# Side-chain replacements in a nanobody against a Phascolarctobacterium UPF0102 protein

A glutamate projecting from a helix, beside a hydrophobic strand and a proline-containing loop, marked the site on the target, UPF0102 protein HMPREF9443_01567 from Phascolarctobacterium. The binder was a 117-residue nanobody (VHH).

Target sequence: MSTPSRSSLGKYGEDFACRYLQNMGYKLLARNFRCHRYGEIDLIVEKSGCISFIEVKTRASTRFGRPIEAVTPAKQRKIHRCAEYYLQCRGLLEQPPVLSFDVVEIIIESTAAISIRHWPHCF

Starting design: QLQLVESGGGLVQAGGSMRLSCAASGFINVLLMGWHRQAPGKQRELVAKILLYRPTYDDSVKGRFTISRDNTKNTVYLQMNSLKVEDTAVYYCAASRRGGTKRYDYWGQGTQVTVSS

Co-folded model of the target and the binder:
């Protein structure tokens, strides 16, 4: 199979990111959590009392970008707003846990050549 | 190191209004910012805090004070209306990088607010 389409690439990358995080000891709390006004959060995971909100970036490039360049300021704001909504839904706004906003970058050159980098607390 | 710089304090008549500002300088974004106050001879107490964009207020200031945040500047504001002599205190800005605790990692040096009758 040659290079997947862009939409297939993104879904494949999200699946891989999810398994990667679970293998690193994270518990999956939500996937593709939708927030009507602000879009969605790709993955929401928990480890050691910290809730992490994950933006997954999947690329068919041979290089990683810098973490801050992966998420624009406008997207960061939308993710923060969506995270507030999630915390409200969970009854956690009054006494919130430790929070983290992370990027997971995945480079897929082929089905046999996959690289991953996790950037915790980068926004 | 993150530094917190308060501004906006001073003398005001009872019933008046005042706005405090606190800017967080440095390279680290903070998720929780807030205001505490300490009157002479009293313990420091929470006034208001804001996590991301969600405010929480002490009951004594609810309806009179409004906390807000400018994400682009790591700046928090406290609008104080209908001020009372009892609001006289040194007001301290505080911040926590990750949120989720009652303990703040950073404190400003404080700004005096004096409400005269």
């Amino acid at each position: 199979m040659s290079t997947p389409s862009r939409s297939s690439l993104g879904k494949y990358g999200e699946d891989f990111a999810c398994r990667y995080l679970q293998n690193m000891g994270y518990k999956l709390l939500a996937r593709n959590f939708r927030c009507h006004r602000y879009g969605e959060i790709d993955l929401i995971v928990e480890k050691s009392g910290c809730i992490s909100f994950i933006e997954v970036k999947t690329r068919a490039s041979t290089r990683f970008g810098r973490p801050i360049e992966a998420v624009t300021p406008a997207k960061q704001r939308k993710i923060h707003r969506c995270a507030e909504y999630y915390l409200q839904c969970r009854g956690l706004l009054e006494q919130p846990p430790v929070l983290s906003f992370d990027v997971v970058e995945i480079i897929i050159e082929s089905t046999a050549a996959i690289s991953i980098r996790h950037w915790p607390h980068c926004f | 190191q993150l530094q917190l710089v308060e501004s906006g304090g001073g003398l005001v008549q009872a019933g008046g209004s005042m706005r405090l500002s606190c800017a967080a300088s440095g390279f680290i974004n903070v998720l929780l910012m807030g205001w505490h106050r300490q009157a002479p001879g009293k313990q420091r107490e929470l006034v208001a805090k804001i996590l991301l964009y969600r405010p929480t207020y002490d009951d004594s200031v609810k309806g009179r004070f409004t906390i807000s945040r400018d994400n682009t500047k790591n700046t928090v504001y406290l609008q104080m209306n209908s001020l009372k002599v009892e609001d006289t205190a040194v007001y301290y800005c505080a911040a926590s990088r990750r949120g989720g605790t009652k303990r703040y990692d950073y404190w400003g040096q404080g700004t005096q607010v004096t409400v005269s009758s």

All structures and binding outcomes were computed, and none came from experiment. Numbering was sequential along each chain and followed no antibody scheme. Each step made replacements in the working design, the best binder up to that point.

## 1. L52N and Y53F

In CDR2, binder Leu52 lay against target His80, Glu84 and Phe101, and binder Tyr53 against target Arg81 and Glu84. The binder bearing L52N and Y53F was predicted to engage the target far less tightly than the starting design. No reliable pose emerged. A polar amide may have suited Phe101 poorly, although loss of the tyrosine hydroxyl could also have mattered.

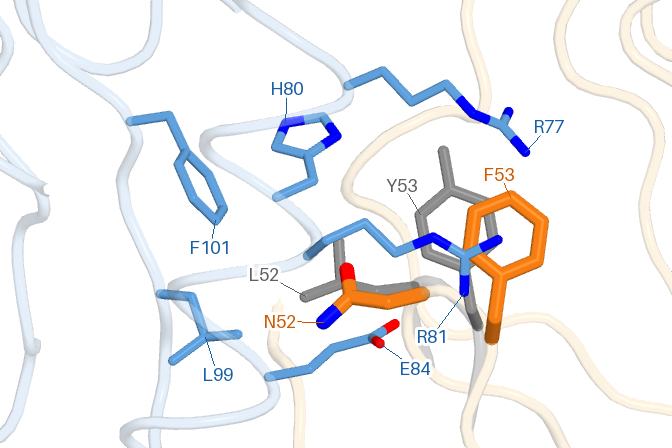
L52N and Y53F are overlaid on the earlier pose near target His80, Arg81, Glu84 and Phe101, with old side chains gray, new ones orange and target residues blue. These views use one predicted model apiece and draw its polar contacts as dashes; only those that persist from model to model count as bonds in the text.

## 2. V30L and R54S

Binder Val30, in CDR1, had no persistent contact, while binder Arg54 rested on target Leu93. Introducing V30L and R54S greatly raised predicted binding, and this variant became the working design.

Leu30 also lacked a persistent contact. Ser54 still touched Leu93 and added hydrogen bonds to target Glu84, including a backbone bond. Binder Thr56 now met target Glu94, and binder Arg98 and Thr101 hydrogen-bonded to target His121 and Gln95, respectively. A small hydroxyl side chain plausibly let CDR2 settle against the helix, but its effect was not separated from that of V30L.

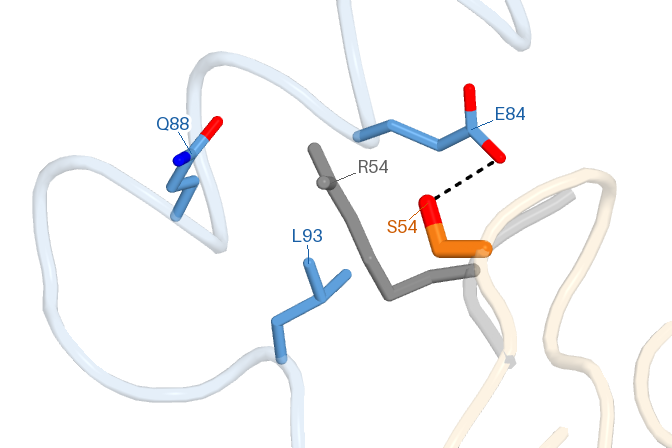
R54S is shown with target Glu84, Gln88 and Leu93.

## 3. Y53W and R98Y

Binder Tyr53 contacted target Arg81 and Glu84. In CDR3, Arg98 touched target Val98 and His121 and paired backbone to backbone with target Leu99. The complex with the Y53W/R98Y variant was modelled as tighter than that with the working design, and both replacements were carried forward.

Trp53 kept the earlier contacts and also reached target His80. Tyr98 retained the backbone pairing and lay against His121, but gave up the hydrogen bond to it and the Val98 contact. Binder Lys49 gained packing against target Glu94, while binder Leu52 lost contact with target Phe101. Aromatic packing against either histidine may have accounted for the gain.

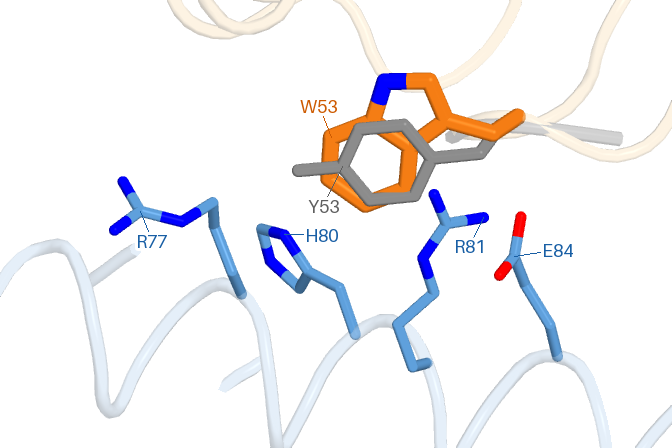
Y53W is shown with target Arg77, His80, Arg81 and Glu84.

## 4. N29H and Y98R

Binder Asn29 grazed target Phe123, and binder Tyr98 contacted target Leu99 and His121. The binder bearing N29H and Y98R was predicted to engage far less tightly than the working design. It could not be placed with confidence, so no contacts explained the loss, and Arg98 had been accommodated earlier.

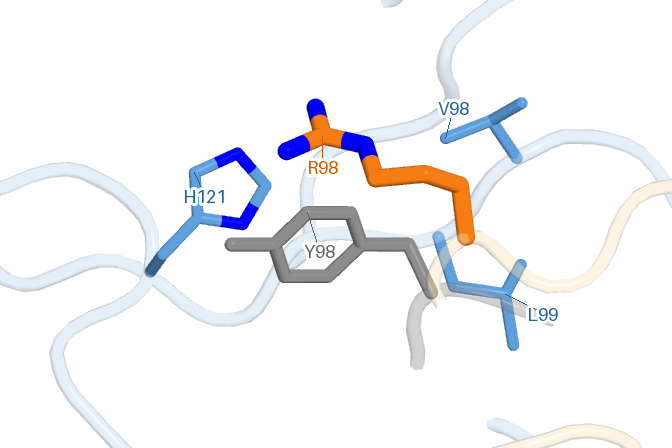
Y98R is shown with target Val98, Leu99 and His121.

## 5. T56S and Y98R

Binder Thr56 leaned on target Glu94, and binder Tyr98 on target His121. Introducing T56S and Y98R lowered predicted binding. Arg98 recovered its former contacts and binder Asn29 settled against target Phe123, but Ser56 only brushed Glu94, and binder Lys49 lost its packing there. Removing the threonine methyl or the aromatic ring may have been responsible. The milder loss suggested that His29 had contributed in step 4.

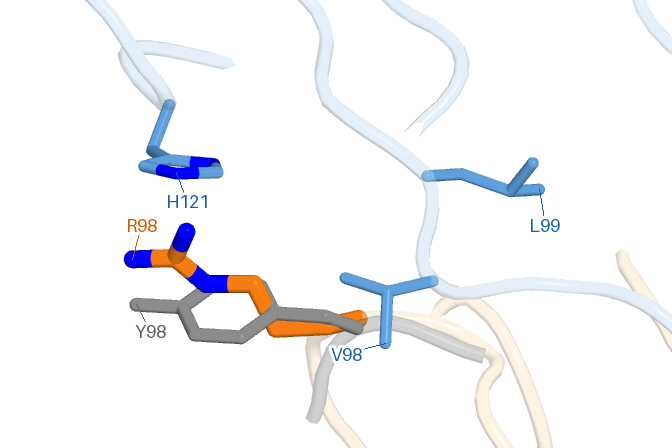
Y98R appears beside target Val98, Leu99 and His121.

## 6. L52Y and Y98S

Binder Leu52 sat against target His80 and Glu84, and binder Tyr98 against target His121. The complex with the L52Y/Y98S variant was modelled as far weaker than that with the working design. Its geometry was uncertain. Tyrosine may have crowded the helix, and serine offered little surface to His121.

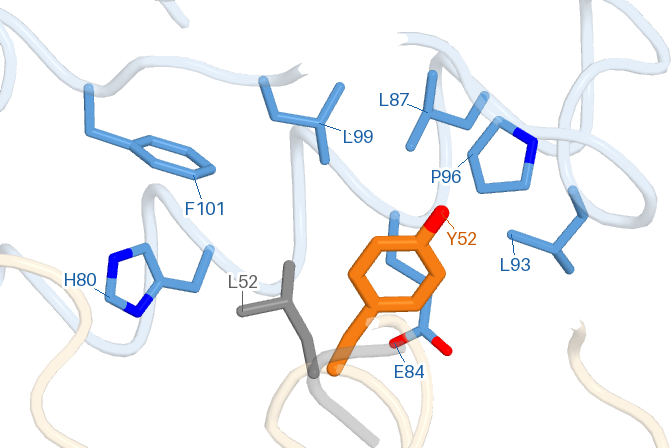
L52Y is shown with target His80, Glu84, Leu99 and Phe101.

## 7. W53Y and G99H

Binder Trp53 covered target His80, Arg81 and Glu84, while binder Gly99 skimmed target Pro96 and Pro97. The binder bearing W53Y and G99H was predicted to engage far less tightly than the working design.

Tyr53 exchanged His80 for target Arg77, and His99 scarcely reached target Val98. Binder Leu52 regained target Phe101, but binder Lys49 and Thr56 lost their hold on target Glu94. The smaller ring at 53 or the added bulk at 99 may have shifted the binder away from that loop.

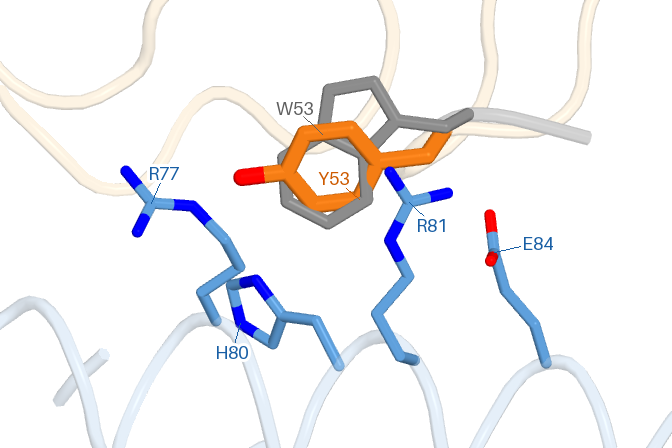
W53Y is shown with target Arg77, His80, Arg81 and Glu84.

## 8. L51S and L52I

Binder Leu51 nestled against target Pro96 and Leu99, and binder Leu52 against target His80 and Glu84. Introducing L51S and L52I sharply lowered predicted binding. No dependable pose was found. Serine probably sacrificed hydrophobic packing, and the altered branching at 52 may have added to the cost.

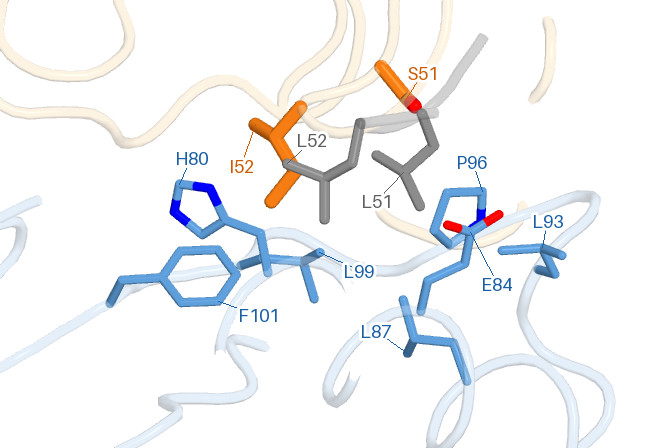
L51S and L52I are shown with target His80, Glu84, Pro96 and Leu99.

## 9. W53D and Y98I

Binder Trp53 lay along the target helix, and binder Tyr98 met target Leu99 and His121. The complex with the W53D/Y98I variant was computed to be far weaker than that with the working design. Its arrangement was unresolved. Losing both aromatic surfaces and placing a negative charge near target Glu84 were plausible causes.

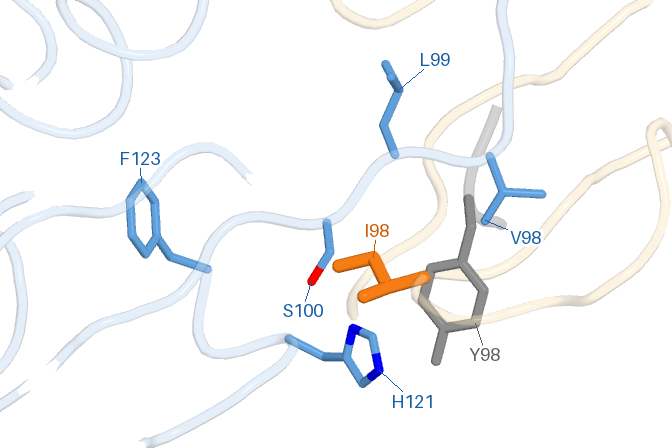
Y98I is shown with target Val98, Leu99, His121 and Phe123.

## 10. Y98H and G99Y

Binder Tyr98 paired with the target strand at Leu99, and binder Gly99 lightly touched target Pro96 and Pro97. The binder bearing Y98H and G99Y was predicted to engage far less tightly than the working design. No trustworthy contacts could be assigned. A large ring in place of the flexible glycine may have disturbed the adjacent backbone pairing, though His98 could have shared the blame.

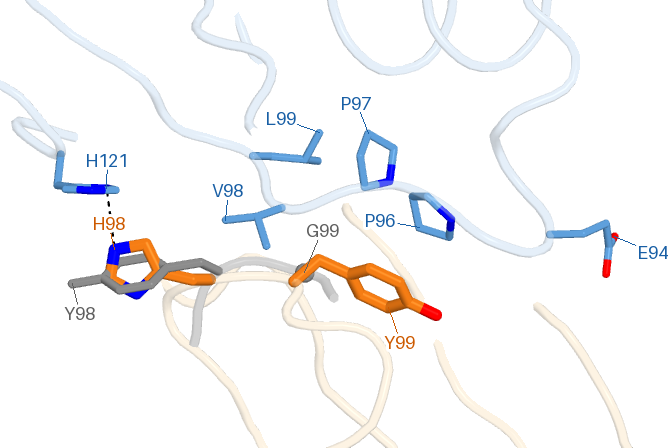
Y98H and G99Y are shown with target Pro96, Pro97, Leu99 and His121.

## 11. L52V and S54N

Binder Leu52 touched target His80 and Glu84, and binder Ser54 hydrogen-bonded to that glutamate. Introducing L52V and S54N greatly lowered predicted binding. The model gave no firm placement. Valine may have been too short to reach the helix, or asparagine unable to reproduce the serine's bonding geometry.

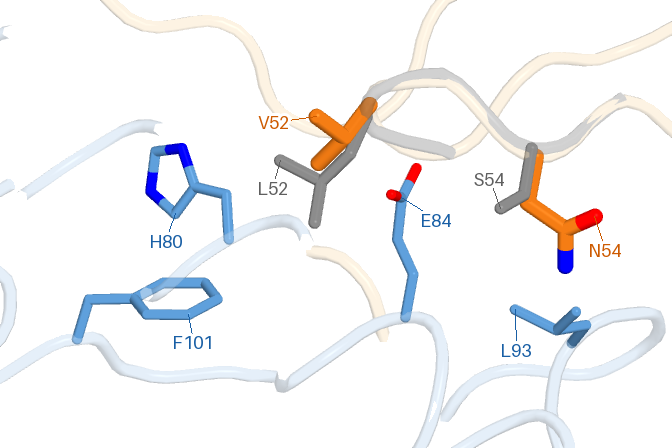
L52V and S54N are overlaid on the earlier pose near target His80, Glu84, Leu93 and Phe101.

## 12. L51F and S54R

Binder Leu51 contacted target Pro96 and Leu99, while binder Ser54 met target Glu84 and Leu93. The complex with the L51F/S54R variant was modelled as far weaker than that with the working design. It lacked a reliable pose. Restoring arginine probably forfeited the Glu84 bonds gained in step 2, and phenylalanine may have overfilled the leucine's space.

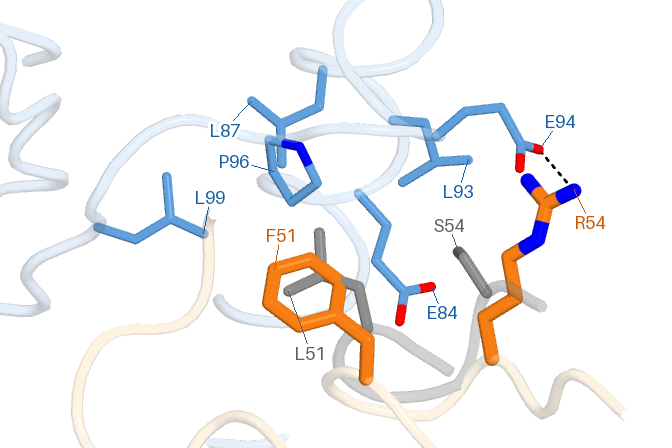
L51F and S54R are shown with target Glu84, Leu93, Pro96 and Leu99.

## 13. L51Y and Y98V

Binder Leu51 and Tyr98 both contacted target Leu99, and reached target Pro96 and His121, respectively. The binder bearing L51Y and Y98V was predicted to engage far less tightly than the working design. Its position remained uncertain. A bulky phenol may have fitted the hydrophobic patch badly, while valine offered His121 no ring.

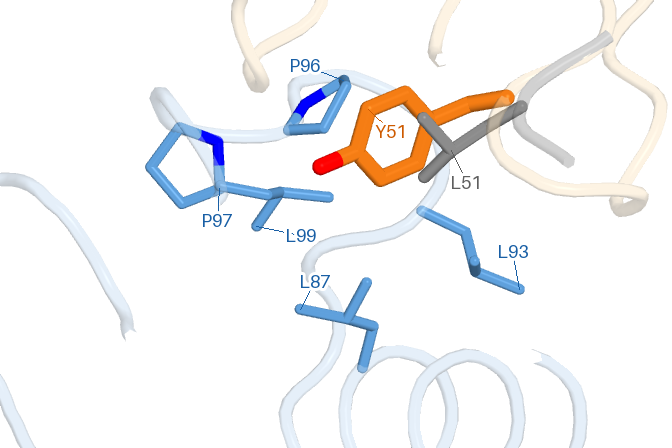
L51Y is overlaid on the earlier pose near target Leu87, Leu93, Pro96 and Leu99.

## 14. S54R and Y98I

Binder Ser54 bonded to target Glu84, and binder Tyr98 rested on target His121. Introducing S54R and Y98I steeply lowered predicted binding. No convincing pose resulted. Any attraction between arginine and Glu84 apparently failed to offset losing the serine, the aromatic ring or both.

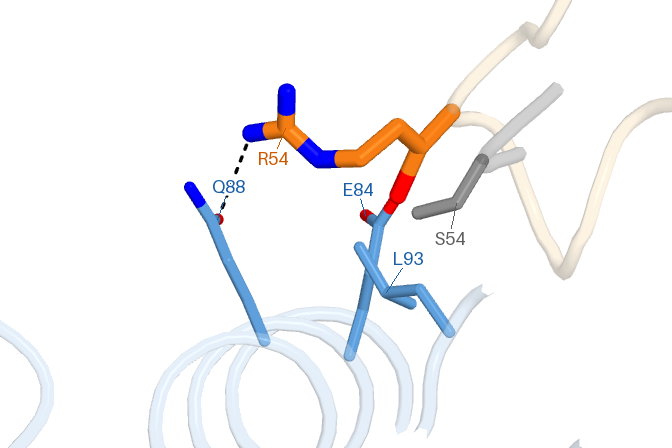
S54R is shown with target Glu84, Gln88 and Leu93.

## 15. L52I and S54T

Binder Leu52 met target His80 and Glu84, and binder Ser54 met target Glu84 and Leu93. The complex with the L52I/S54T variant was computed to be weaker than that with the working design. Ile52 kept the helix contacts and added target Phe101. Thr54 lay against Glu84 and Leu93 but retained only the backbone hydrogen bond, which may explain the decline. That Ile52 was accommodated here pointed to L51S as the larger problem in step 8.

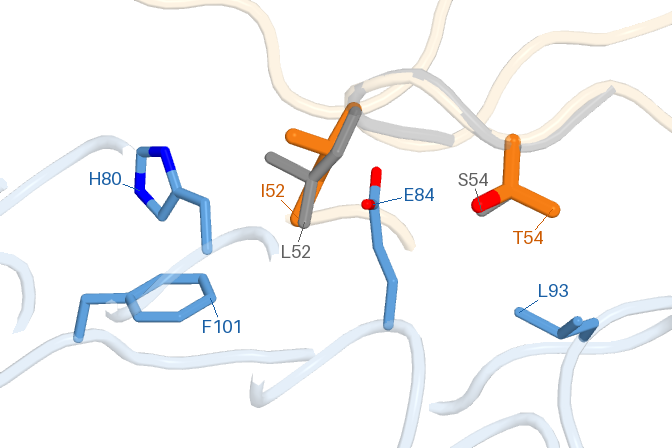
L52I and S54T are shown with target His80, Glu84, Leu93 and Phe101.

## 16. N29I and Y98W

Binder Asn29 brushed target Phe123, and binder Tyr98 contacted target Leu99 and His121. The binder bearing N29I and Y98W was predicted to engage about as tightly as the working design, which was retained. Ile29 packed against Phe123 and Trp98 preserved the tyrosine's contacts, while binder Lys49 lost packing against target Glu94. Position 98 seemed to accept another large aromatic, although opposing effects could have cancelled.

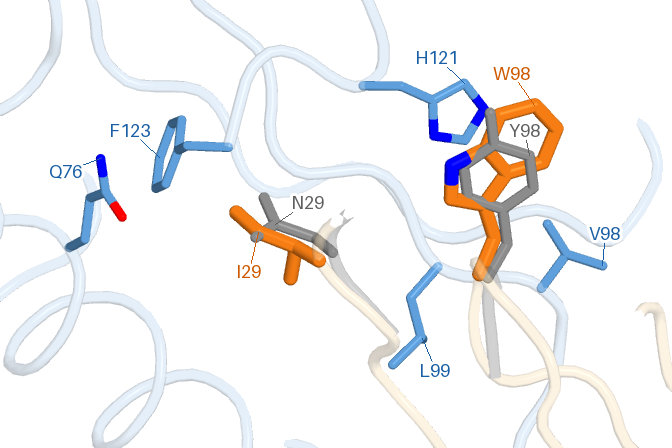
N29I and Y98W are shown with target Leu99, His121 and Phe123.

## 17. S54D and G99I

Binder Ser54 hydrogen-bonded to target Glu84, and binder Gly99 grazed target Pro96 and Pro97. Introducing S54D and G99I greatly lowered predicted binding. The variant could not be placed reliably. Aspartate may have repelled Glu84, and isoleucine may have crowded the target loop.

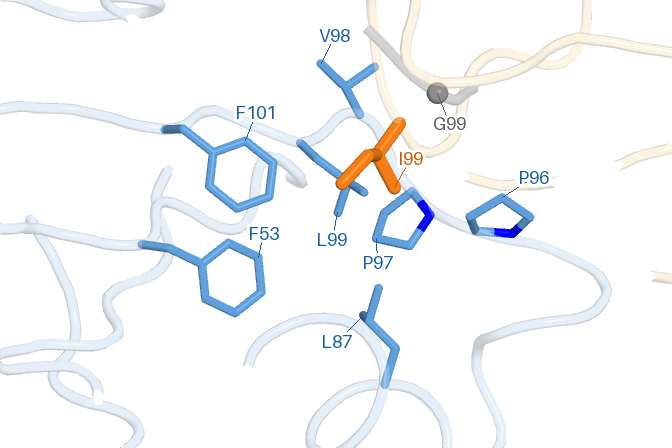
G99I is overlaid on the earlier pose near target Pro96, Pro97, Val98 and Leu99.

## The final design and the target's preferences

The best design came from step 3. It carried V30L, Y53W, R54S and R98Y and was predicted to bind far more tightly than the start, with a confidently modelled interface.

Final design: QLQLVESGGGLVQAGGSMRLSCAASGFINLLLMGWHRQAPGKQRELVAKILLWSPTYDDSVKGRFTISRDNTKNTVYLQMNSLKVEDTAVYYCAASRYGGTKRYDYWGQGTQVTVSS

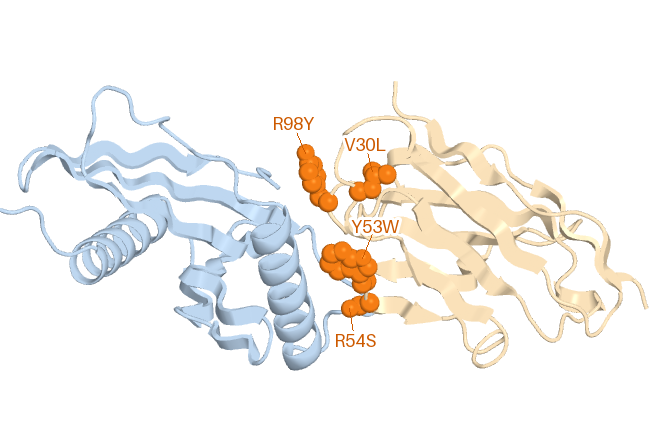
The final complex is shown with the target pale blue, the binder pale orange and the side chains differing from the start as orange spheres.

Because replacements came in pairs, preferences at single positions remained inferences. At the target helix around Glu84, the predictions favored a binder with leucine at 52, a broad tryptophan ring at 53 and a small, hydrogen-bonding serine at 54. Binder Leu31 and Leu51 supplied aliphatic cover for the patch formed by target Pro96, Leu99 and Phe101, while binder Lys49, Thr56 and Thr101 held the target loop at Glu94 and Gln95. At binder position 98, the predictions favored tyrosine or tryptophan against target His121, with the backbone paired to target Leu99.

They disfavored variants with polar or aromatic residues at binder positions 51 or 52, acidic residues facing target Glu84, anything larger than serine at binder position 54, or a bulky side chain in place of binder Gly99.